# Designing a minibinder for a Streptomyces ATP-grasp protein

The target is an ATP-grasp domain-containing protein from Streptomyces.

Target sequence: MSDPSRPRRILLVGPSVPLVRAAVSAGFQVWSLCDVRRRPPEELGALSERLLIADFGDEAALKTALDTAAAVGLHVNPPVAVRQLADPDAVQRLVRDNGLCPPGAVEDPAGHRYRVDTLSVHGMHHTVGITVETPYGLLHPAPLAGDTAATLRSVVTSLLDLAGYQYGPAHTLVLLTPRGPATIGCRAVVAEEPIPWLVRTAAERDLVADTFEVLAGRDVAPVRALRFAASVTLPDTWREEVRALPYVRHAVACERGRRGHAVLDADSPEEARERAHDIRRLAG

Starting binder sequence: MTELEKKIERFQKILKKLKEEGKLQIAGDFFKTPYPVFEDEEAFDEFVEEGGLQLLIEILRDS

Predicted starting complex, target first:
Amino acid sequence: MSDPSRPRRILLVGPSVPLVRAAVSAGFQVWSLCDVRRRPPEELGALSERLLIADFGDEAALKTALDTAAAVGLHVNPPVAVRQLADPDAVQRLVRDNGLCPPGAVEDPAGHRYRVDTLSVHGMHHTVGITVETPYGLLHPAPLAGDTAATLRSVVTSLLDLAGYQYGPAHTLVLLTPRGPATIGCRAVVAEEPIPWLVRTAAERDLVADTFEVLAGRDVAPVRALRFAASVTLPDTWREEVRALPYVRHAVACERGRRGHAVLDADSPEEARERAHDIRRLAG
Amino acid sequence: MTELEKKIERFQKILKKLKEEGKLQIAGDFFKTPYPVFEDEEAFDEFVEEGGLQLLIEILRDS
Repeated sequence: MSDPSRPRRILLVGPSVPLVRAAVSAGFQVWSLCDVRRRPPEELGALSERLLIADFGDEAALKTALDTAAAVGLHVNPPVAVRQLADPDAVQRLVRDNGLCPPGAVEDPAGHRYRVDTLSVHGMHHTVGITVETPYGLLHPAPLAGDTAATLRSVVTSLLDLAGYQYGPAHTLVLLTPRGPATIGCRAVVAEEPIPWLVRTAAERDLVADTFEVLAGRDVAPVRALRFAASVTLPDTWREEVRALPYVRHAVACERGRRGHAVLDADSPEEARERAHDIRRLAG
Repeated sequence: MTELEKKIERFQKILKKLKEEGKLQIAGDFFKTPYPVFEDEEAFDEFVEEGGLQLLIEILRDS
């Protein structure tokens, strides 16, 4: 595809260090464009071929830039696939018209919410994780019987096939009810934190790095969980002693539009729940 | 048409031109960040010379 003697250059706007590191590791030359109001970490400059500083105004600018790219249909996928997955109503029409949501399932209060993450290569959709929403946060992998996990994968694969999606990540929200799985939404994105941290913790895999490998034209090995990981939503202020707990692998303070969380590991869903409760008590 | 809308249109034209010439791919918003991928240094230099980088900076500032 690309000539390896002429490395491709990628321009990232407001990137994190892990994002830039993943891109560099996949072979991209990175130009990082950073907001003047936030001092970039030293490592960002070292990783980037160039670091540029600009005044970002507000978050509407980033949204406008993203919408601009989507509007011109300049993706590795067919333009129709991109438009369908970017439009929640189009996704719902695909779901409704193709039997991917039993009647009344969306309104069922007994349903559990699952987040299914996939990477697609040449129209083959590989599940890289299934995460369940819990009262305390998220649990990964979701503790599912094999036939239930296969059902979730099949619904997601069917939706992506129907959309014509060929390359890249997708994050699909599925409600699992006694009437069956109901696809609620799908976006062609890598899951937001904390899911990448959960996958690193449980499976020792980096979803962001895997995504850049796919963009570079490479295949990605299957993901296999070695343990459970859970995220625990934290209050706006919390005791730093949470970080000292031996099973806490990561903790993030509340920041612009996102609650803070702690990531723990565990050998079972029951242990994850117990550790989540201990974290909540210690945090205050 | 607002000044911001004019900048967006010009930015889109530059991206489309480079895409049609095989010099640019857009990987999409997989990370909720716009990230054009240039096939080489010459393609990126053309993006800059056409004003693409400056337009992006102005769009970010003016939004």

Nothing here comes from an experiment: all structures and effects on binding are computed predictions.

## Hydrophobic patches and a charged contact

The first variant is I26F/L60I. Binder Ile26, in the first strand, rests against target Leu74 and shares a backbone hydrogen bond with it, while binder Leu60, in the third helix, meets target Val13, Leu33, Phe56 and Ala61. What the pair does to predicted binding is weaken it greatly. The variant has no reliable placement on the target. Both swaps keep hydrophobic character, so shape is the likelier problem, though neither can be singled out. The starting design remains the current lead.

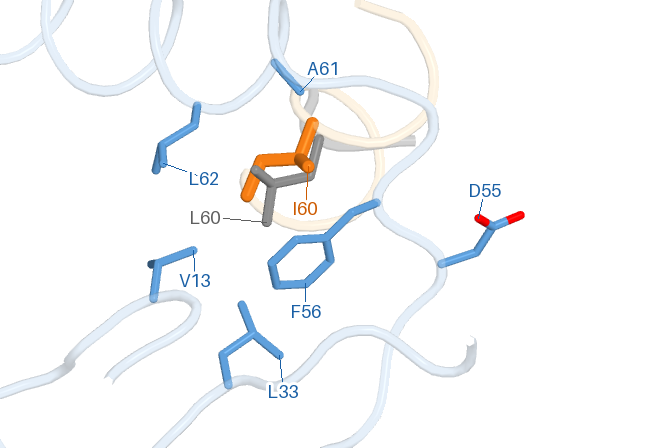
L60I, overlaid on the earlier pose, with the old side chain in gray, the new in orange, and target residues including Val13, Leu33, Phe56 and Ala61 in blue. Only one of the repeated predictions is pictured each time, with dashes for its possible hydrogen bonds; the description keeps to bonds found in a majority of the models.

F31K alters the binder's central loop, where Phe31 lies among target Leu19, Val190, Val208, Thr211 and Phe212. Here, predicted binding suffers severely. No dependable pose emerges, and the swap is dropped. This largely nonpolar pocket suits an aromatic ring, whereas lysine would probably have to shed water from its charge with no acidic partner to compensate.

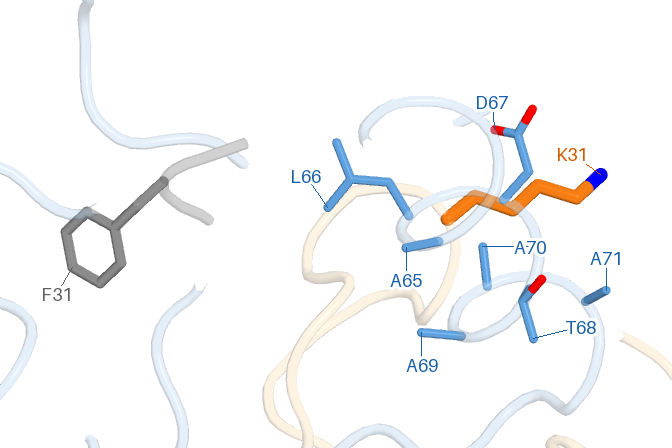
F31K, overlaid on the earlier pose, with target Ala65 through Ala71.

In D40L/F47Y, binder Asp40 starts from a salt bridge with target Arg6, and binder Phe47, in the second helix, only grazes target Leu11. This variant is expected to bind far less tightly than the current lead and is set aside. Its position on the target is uncertain. Leucine cannot keep the salt bridge, and tyrosine adds a hydroxyl that needs water or a partner; either could be costly.

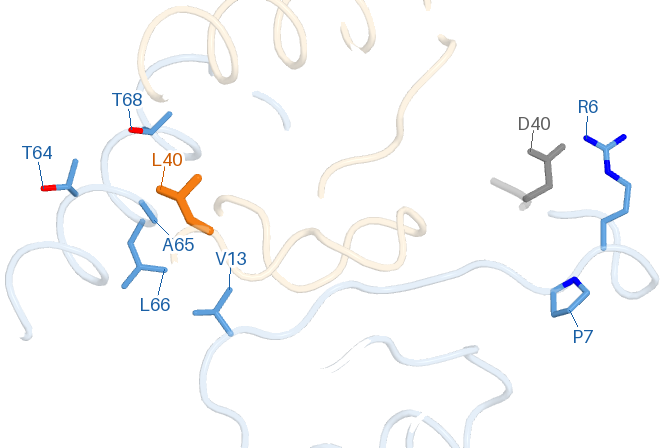
D40L, overlaid on the earlier pose, with target residues including Arg6 and Pro7.

A27R/L60Y replaces binder Ala27, which touches target Leu215, and binder Leu60, in the patch around target Phe56. The modelled effect is to weaken binding sharply, so the current lead stays. Again there is no trustworthy pose. Arginine brings charge to a nonpolar contact and tyrosine may overfill the patch, but their effects cannot be separated.

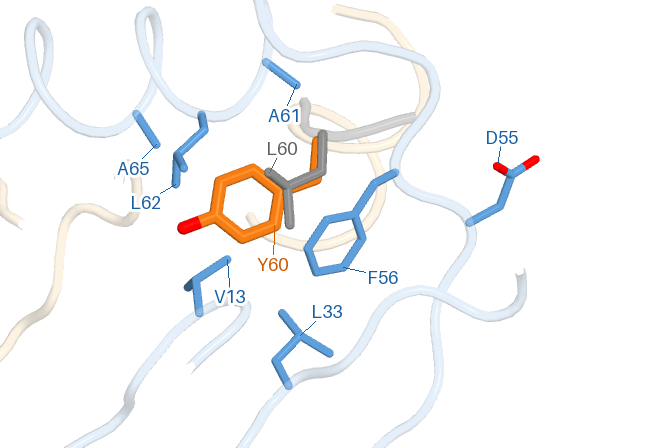
L60Y, overlaid on the earlier pose, with target residues including Val13, Leu33, Phe56 and Ala61.

## The binder's two strands

I26F now appears by itself, at the binder position that pairs with the backbone of target Leu74 and leans on its side chain. Predicted binding plainly suffers, and the swap is not kept. Phe26 only brushes target Leu74 and Val76, and the backbone hydrogen bond is gone. The ring probably fits poorly where isoleucine, whose branched side chain favors strand geometry, sat comfortably. This swap could account for part of the loss seen with I26F/L60I.

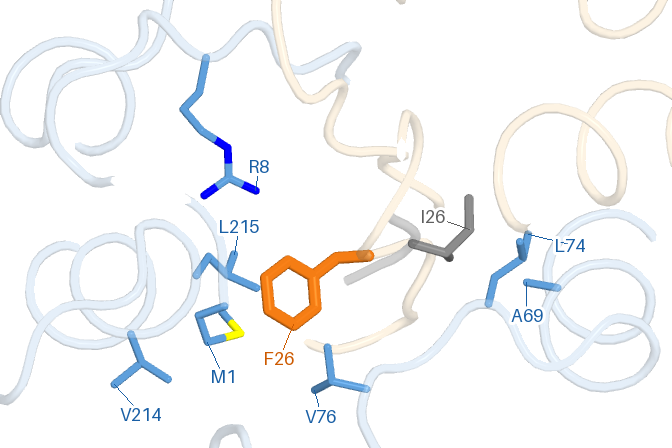
I26F with target residues including Leu74, Val76 and Leu215.

P36A falls in the binder's second strand, where Pro36 contacts target Leu11 and makes a backbone hydrogen bond with it. Taken alone, this swap is predicted to give tighter binding, and the variant becomes the current lead. Ala36 keeps the hydrogen bond but gives up the side-chain contact. Proline has a constrained backbone and no amide hydrogen, so removing it may let the strand pair more naturally. The first strand also resettles: binder Ile26 moves to target Val76 and Leu215, and Ala27 takes over the pairing with target Leu74.

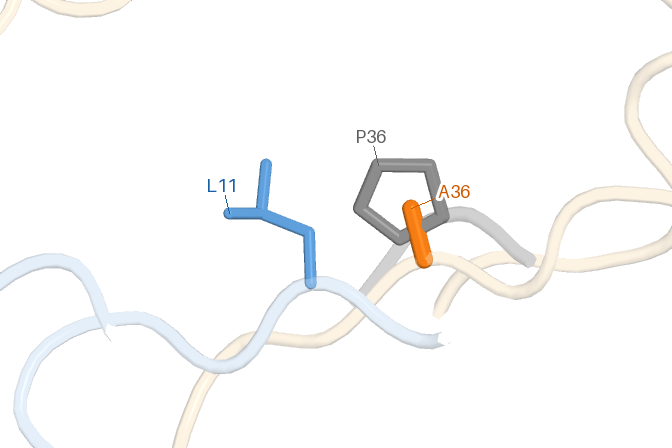
P36A with target Leu11.

## The flanking helices

L53F changes a residue in the binder's third helix that rests on target Leu52. What it does to computed binding is weaken it markedly, and it is discarded. Phe53 keeps Leu52 and also reaches target Leu11 and Leu33, so the contacts do not explain the loss. The ring may strain the helix's fit; touching more of the target is no guarantee of a better design.

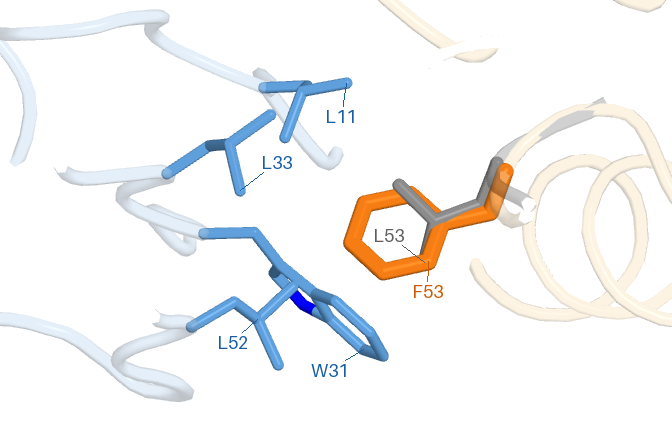
L53F with target Leu11, Trp31, Leu33 and Leu52.

K16E reverses a charge in the binder's first helix, where Lys16 lies at the fringe of target Val72. Predicted binding is essentially unaffected, and the current lead stands. Glu16 sits more closely against Val72. Neither residue forms a salt bridge with the target, which may be why the sign of the charge matters little.

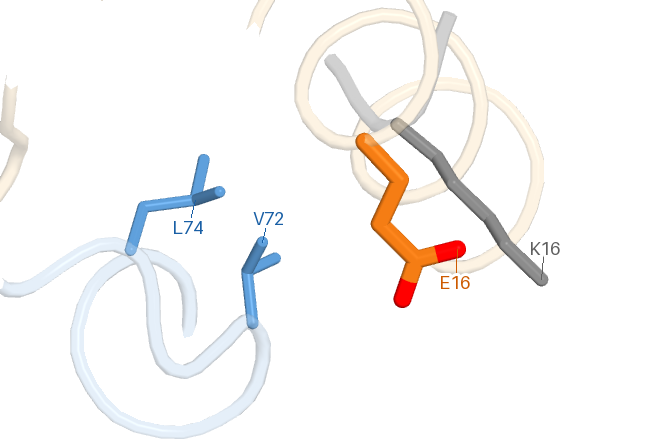
K16E with target Val72 and Leu74.

L15Y/E39Q combines a swap at binder Leu15, nestled against target Val72 and Leu74, with one at binder Glu39, which skims target Arg8. The variant is expected to bind much less tightly than the current lead and goes no further. Tyr15 makes only glancing contact with target Gly73 and His75, and Gln39 stays peripheral, near target Pro7 and Arg8. Binder Phe11 and Gln12 both lose target Thr68. A bulky tyrosine displacing the first helix would fit these changes, although the lost charge at position 39 may contribute.

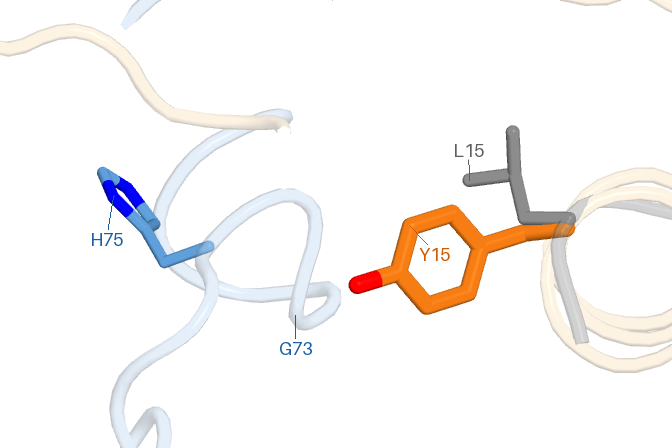
L15Y, with the old binder overlaid on the new pose, beside target Gly73 and His75.

## The central loop and surrounding contacts

A27F/L60I revisits two binder positions. Ala27 now touches target Leu74 and pairs with its backbone, while Leu60 meets target Phe56, Ala61 and Leu62 and hydrogen-bonds to the backbone of target Gly57. Together the swaps are predicted to strengthen binding, and both enter the current lead. Phe27 preserves the Leu74 contacts and extends to target Leu66 and Ala69, plausibly covering nonpolar surface that alanine could not reach. Ile60 keeps Phe56 and Leu62 but loses the hydrogen bond. Neither swap is tested alone, so the credit belongs to the pair. L60I also appeared in the first variant, which shows how little a combined result says about one member.

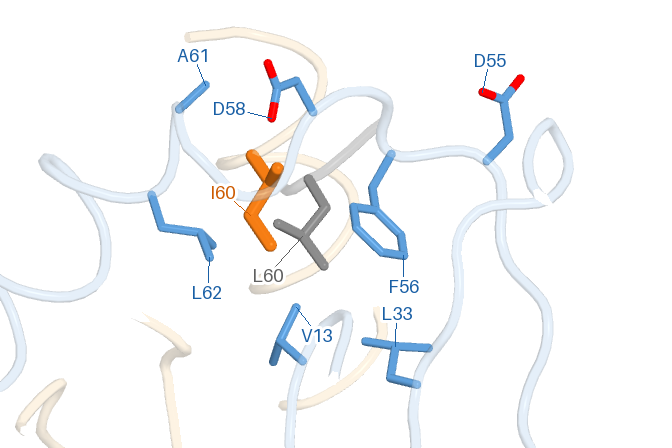
L60I with target residues including Phe56, Ala61 and Leu62.

K32H/E41D alters two charged binder residues. Lys32 touches target Val189 and forms a salt bridge with target Glu192, but lies near the like charge of target Arg187; Glu41 forms a salt bridge with target Arg9. Modelled binding is about unchanged, and the swaps are not adopted. His32 loses both the bridge and the repulsion, and hydrogen-bonds to the backbone of target Val190. Asp41 retains the Arg9 bridge. Binder Thr33 also trades contact with target Leu19 for a hydrogen bond to the backbone of target Val13. Gains and losses may simply cancel.

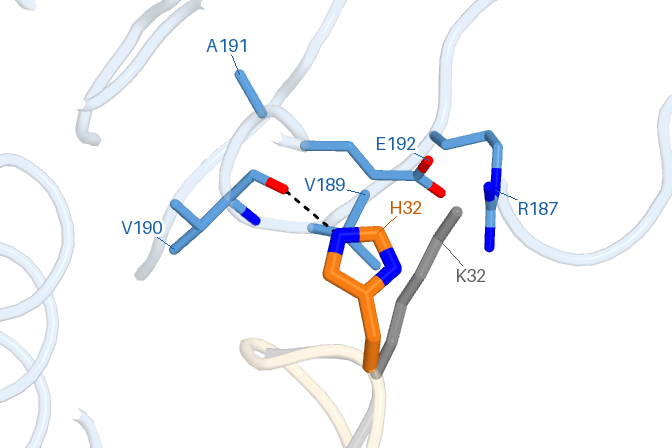
K32H with target residues including Arg187, Val189, Val190 and Glu192.

K19V/F30I involves binder Lys19, which lies along target Val72, Gly73 and Leu74, and binder Phe30. The latter is surrounded by target His75, Val76, Gly168, Pro169, Thr211 and Leu215, and pairs with the backbone of target Val190. This variant is predicted to bind far more weakly than the current lead and is rejected. It finds no convincing pose. Isoleucine may underfill the space the ring occupies, and valine lacks lysine's reach and suits a helix less well, so either could be responsible.

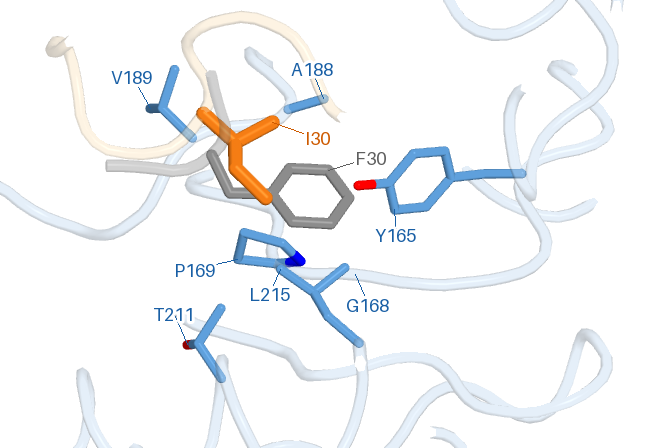
F30I with target residues including Gly168, Pro169, Thr211 and Leu215.

P34I sits just before the binder's second strand. Pro34 touches target Val13, Leu62 and Leu66 and shares a backbone hydrogen bond with Val13. What this swap does to predicted binding is strengthen it, giving a new current lead. Ile34 has the same partners, so contacts alone do not explain the gain. Binder Thr33 acquires a hydrogen bond to the Val13 backbone, but it also did so in the neutral K32H/E41D variant. Isoleucine may fill the patch better or favor a more extended backbone.

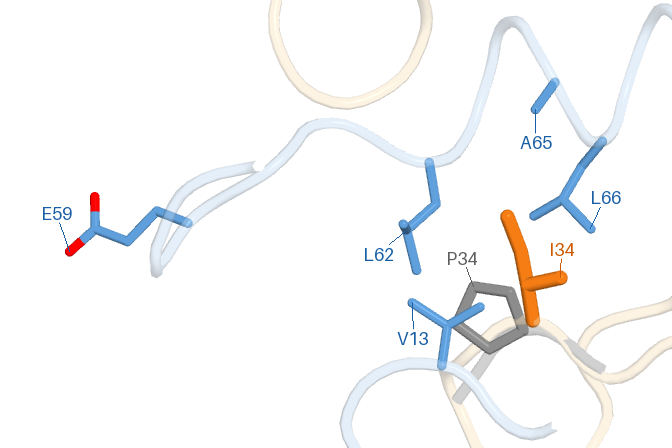
P34I with target residues including Val13, Leu62 and Leu66.

I26V/A36F touches both binder strands. Ile26 rests on target Val76 and Leu215, and Ala36 pairs with the backbone of target Leu11. Predicted binding suffers heavily, and the current lead is retained. Val26 loses both nonpolar partners and merely skirts target His75. Phe36 keeps the hydrogen bond and adds side-chain contact with Leu11, while the binder's first helix loses contacts with target Thr64, Ala65 and Thr68. Valine may be too short, or the new ring may shift the binder; the pair leaves this open.

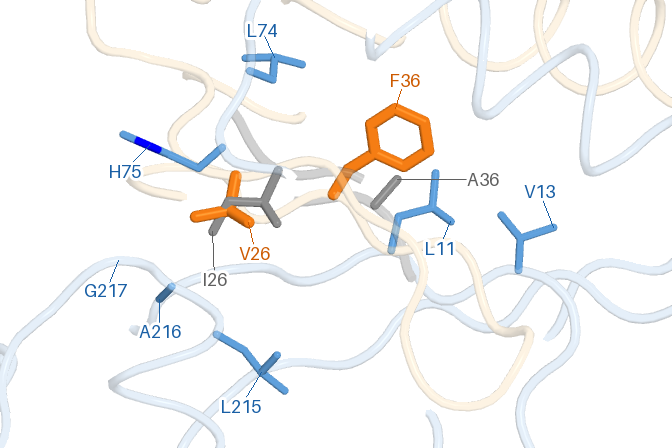
I26V/A36F with target residues including Leu11, Leu74, His75 and Leu215.

## The whole interface

The best design carries A27F, P34I, P36A and L60I. It is predicted to bind far better than the starting design, with a confidently modelled interface.

Final binder sequence: MTELEKKIERFQKILKKLKEEGKLQIFGDFFKTIYAVFEDEEAFDEFVEEGGLQLLIEIIRDS

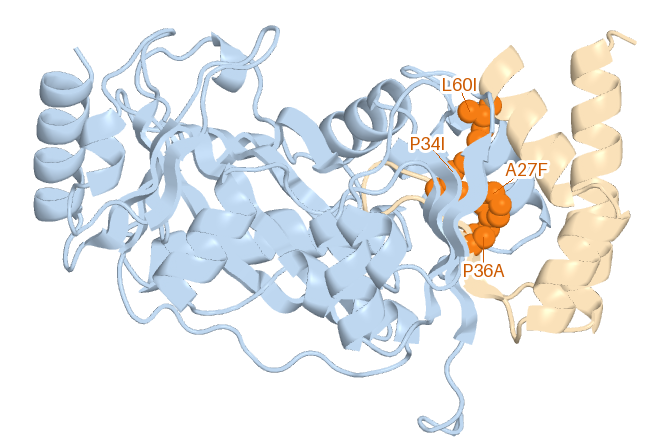
The final complex, with the target in pale blue, the binder in pale orange, and side chains that differ from the start as orange spheres.

The predictions favor a binder that combines backbone pairing with well-fitted nonpolar side chains. Binder positions 27, 30, 34, 36 and 38 hydrogen-bond to the backbone of target Leu74, Val190, Val13, Leu11 and Arg9, respectively. At 34 and 36, isoleucine and alanine are each preferred to proline.

Aromatic rings at binder positions 30 and 31 occupy the hydrophobic surface around target Pro169, Val208, Phe212 and Leu215, with the clearest evidence for Phe31. Phe27, against target Leu66, Ala69 and Leu74, is favored in combination with Ile60, near target Phe56 and Leu62. Medium-sized aliphatic residues suit binder positions 15, 26 and 53. An acidic residue at 41 complements target Arg9, while positions 16 and 32 appear more tolerant.

The predictions argue against lysine at 31 and phenylalanine at 26 or 53. More tentatively, since the evidence comes from paired swaps, they discourage tyrosine at 15 or 60, arginine at 27, phenylalanine at 36, leucine at 40, and smaller side chains at 19, 26 or 30.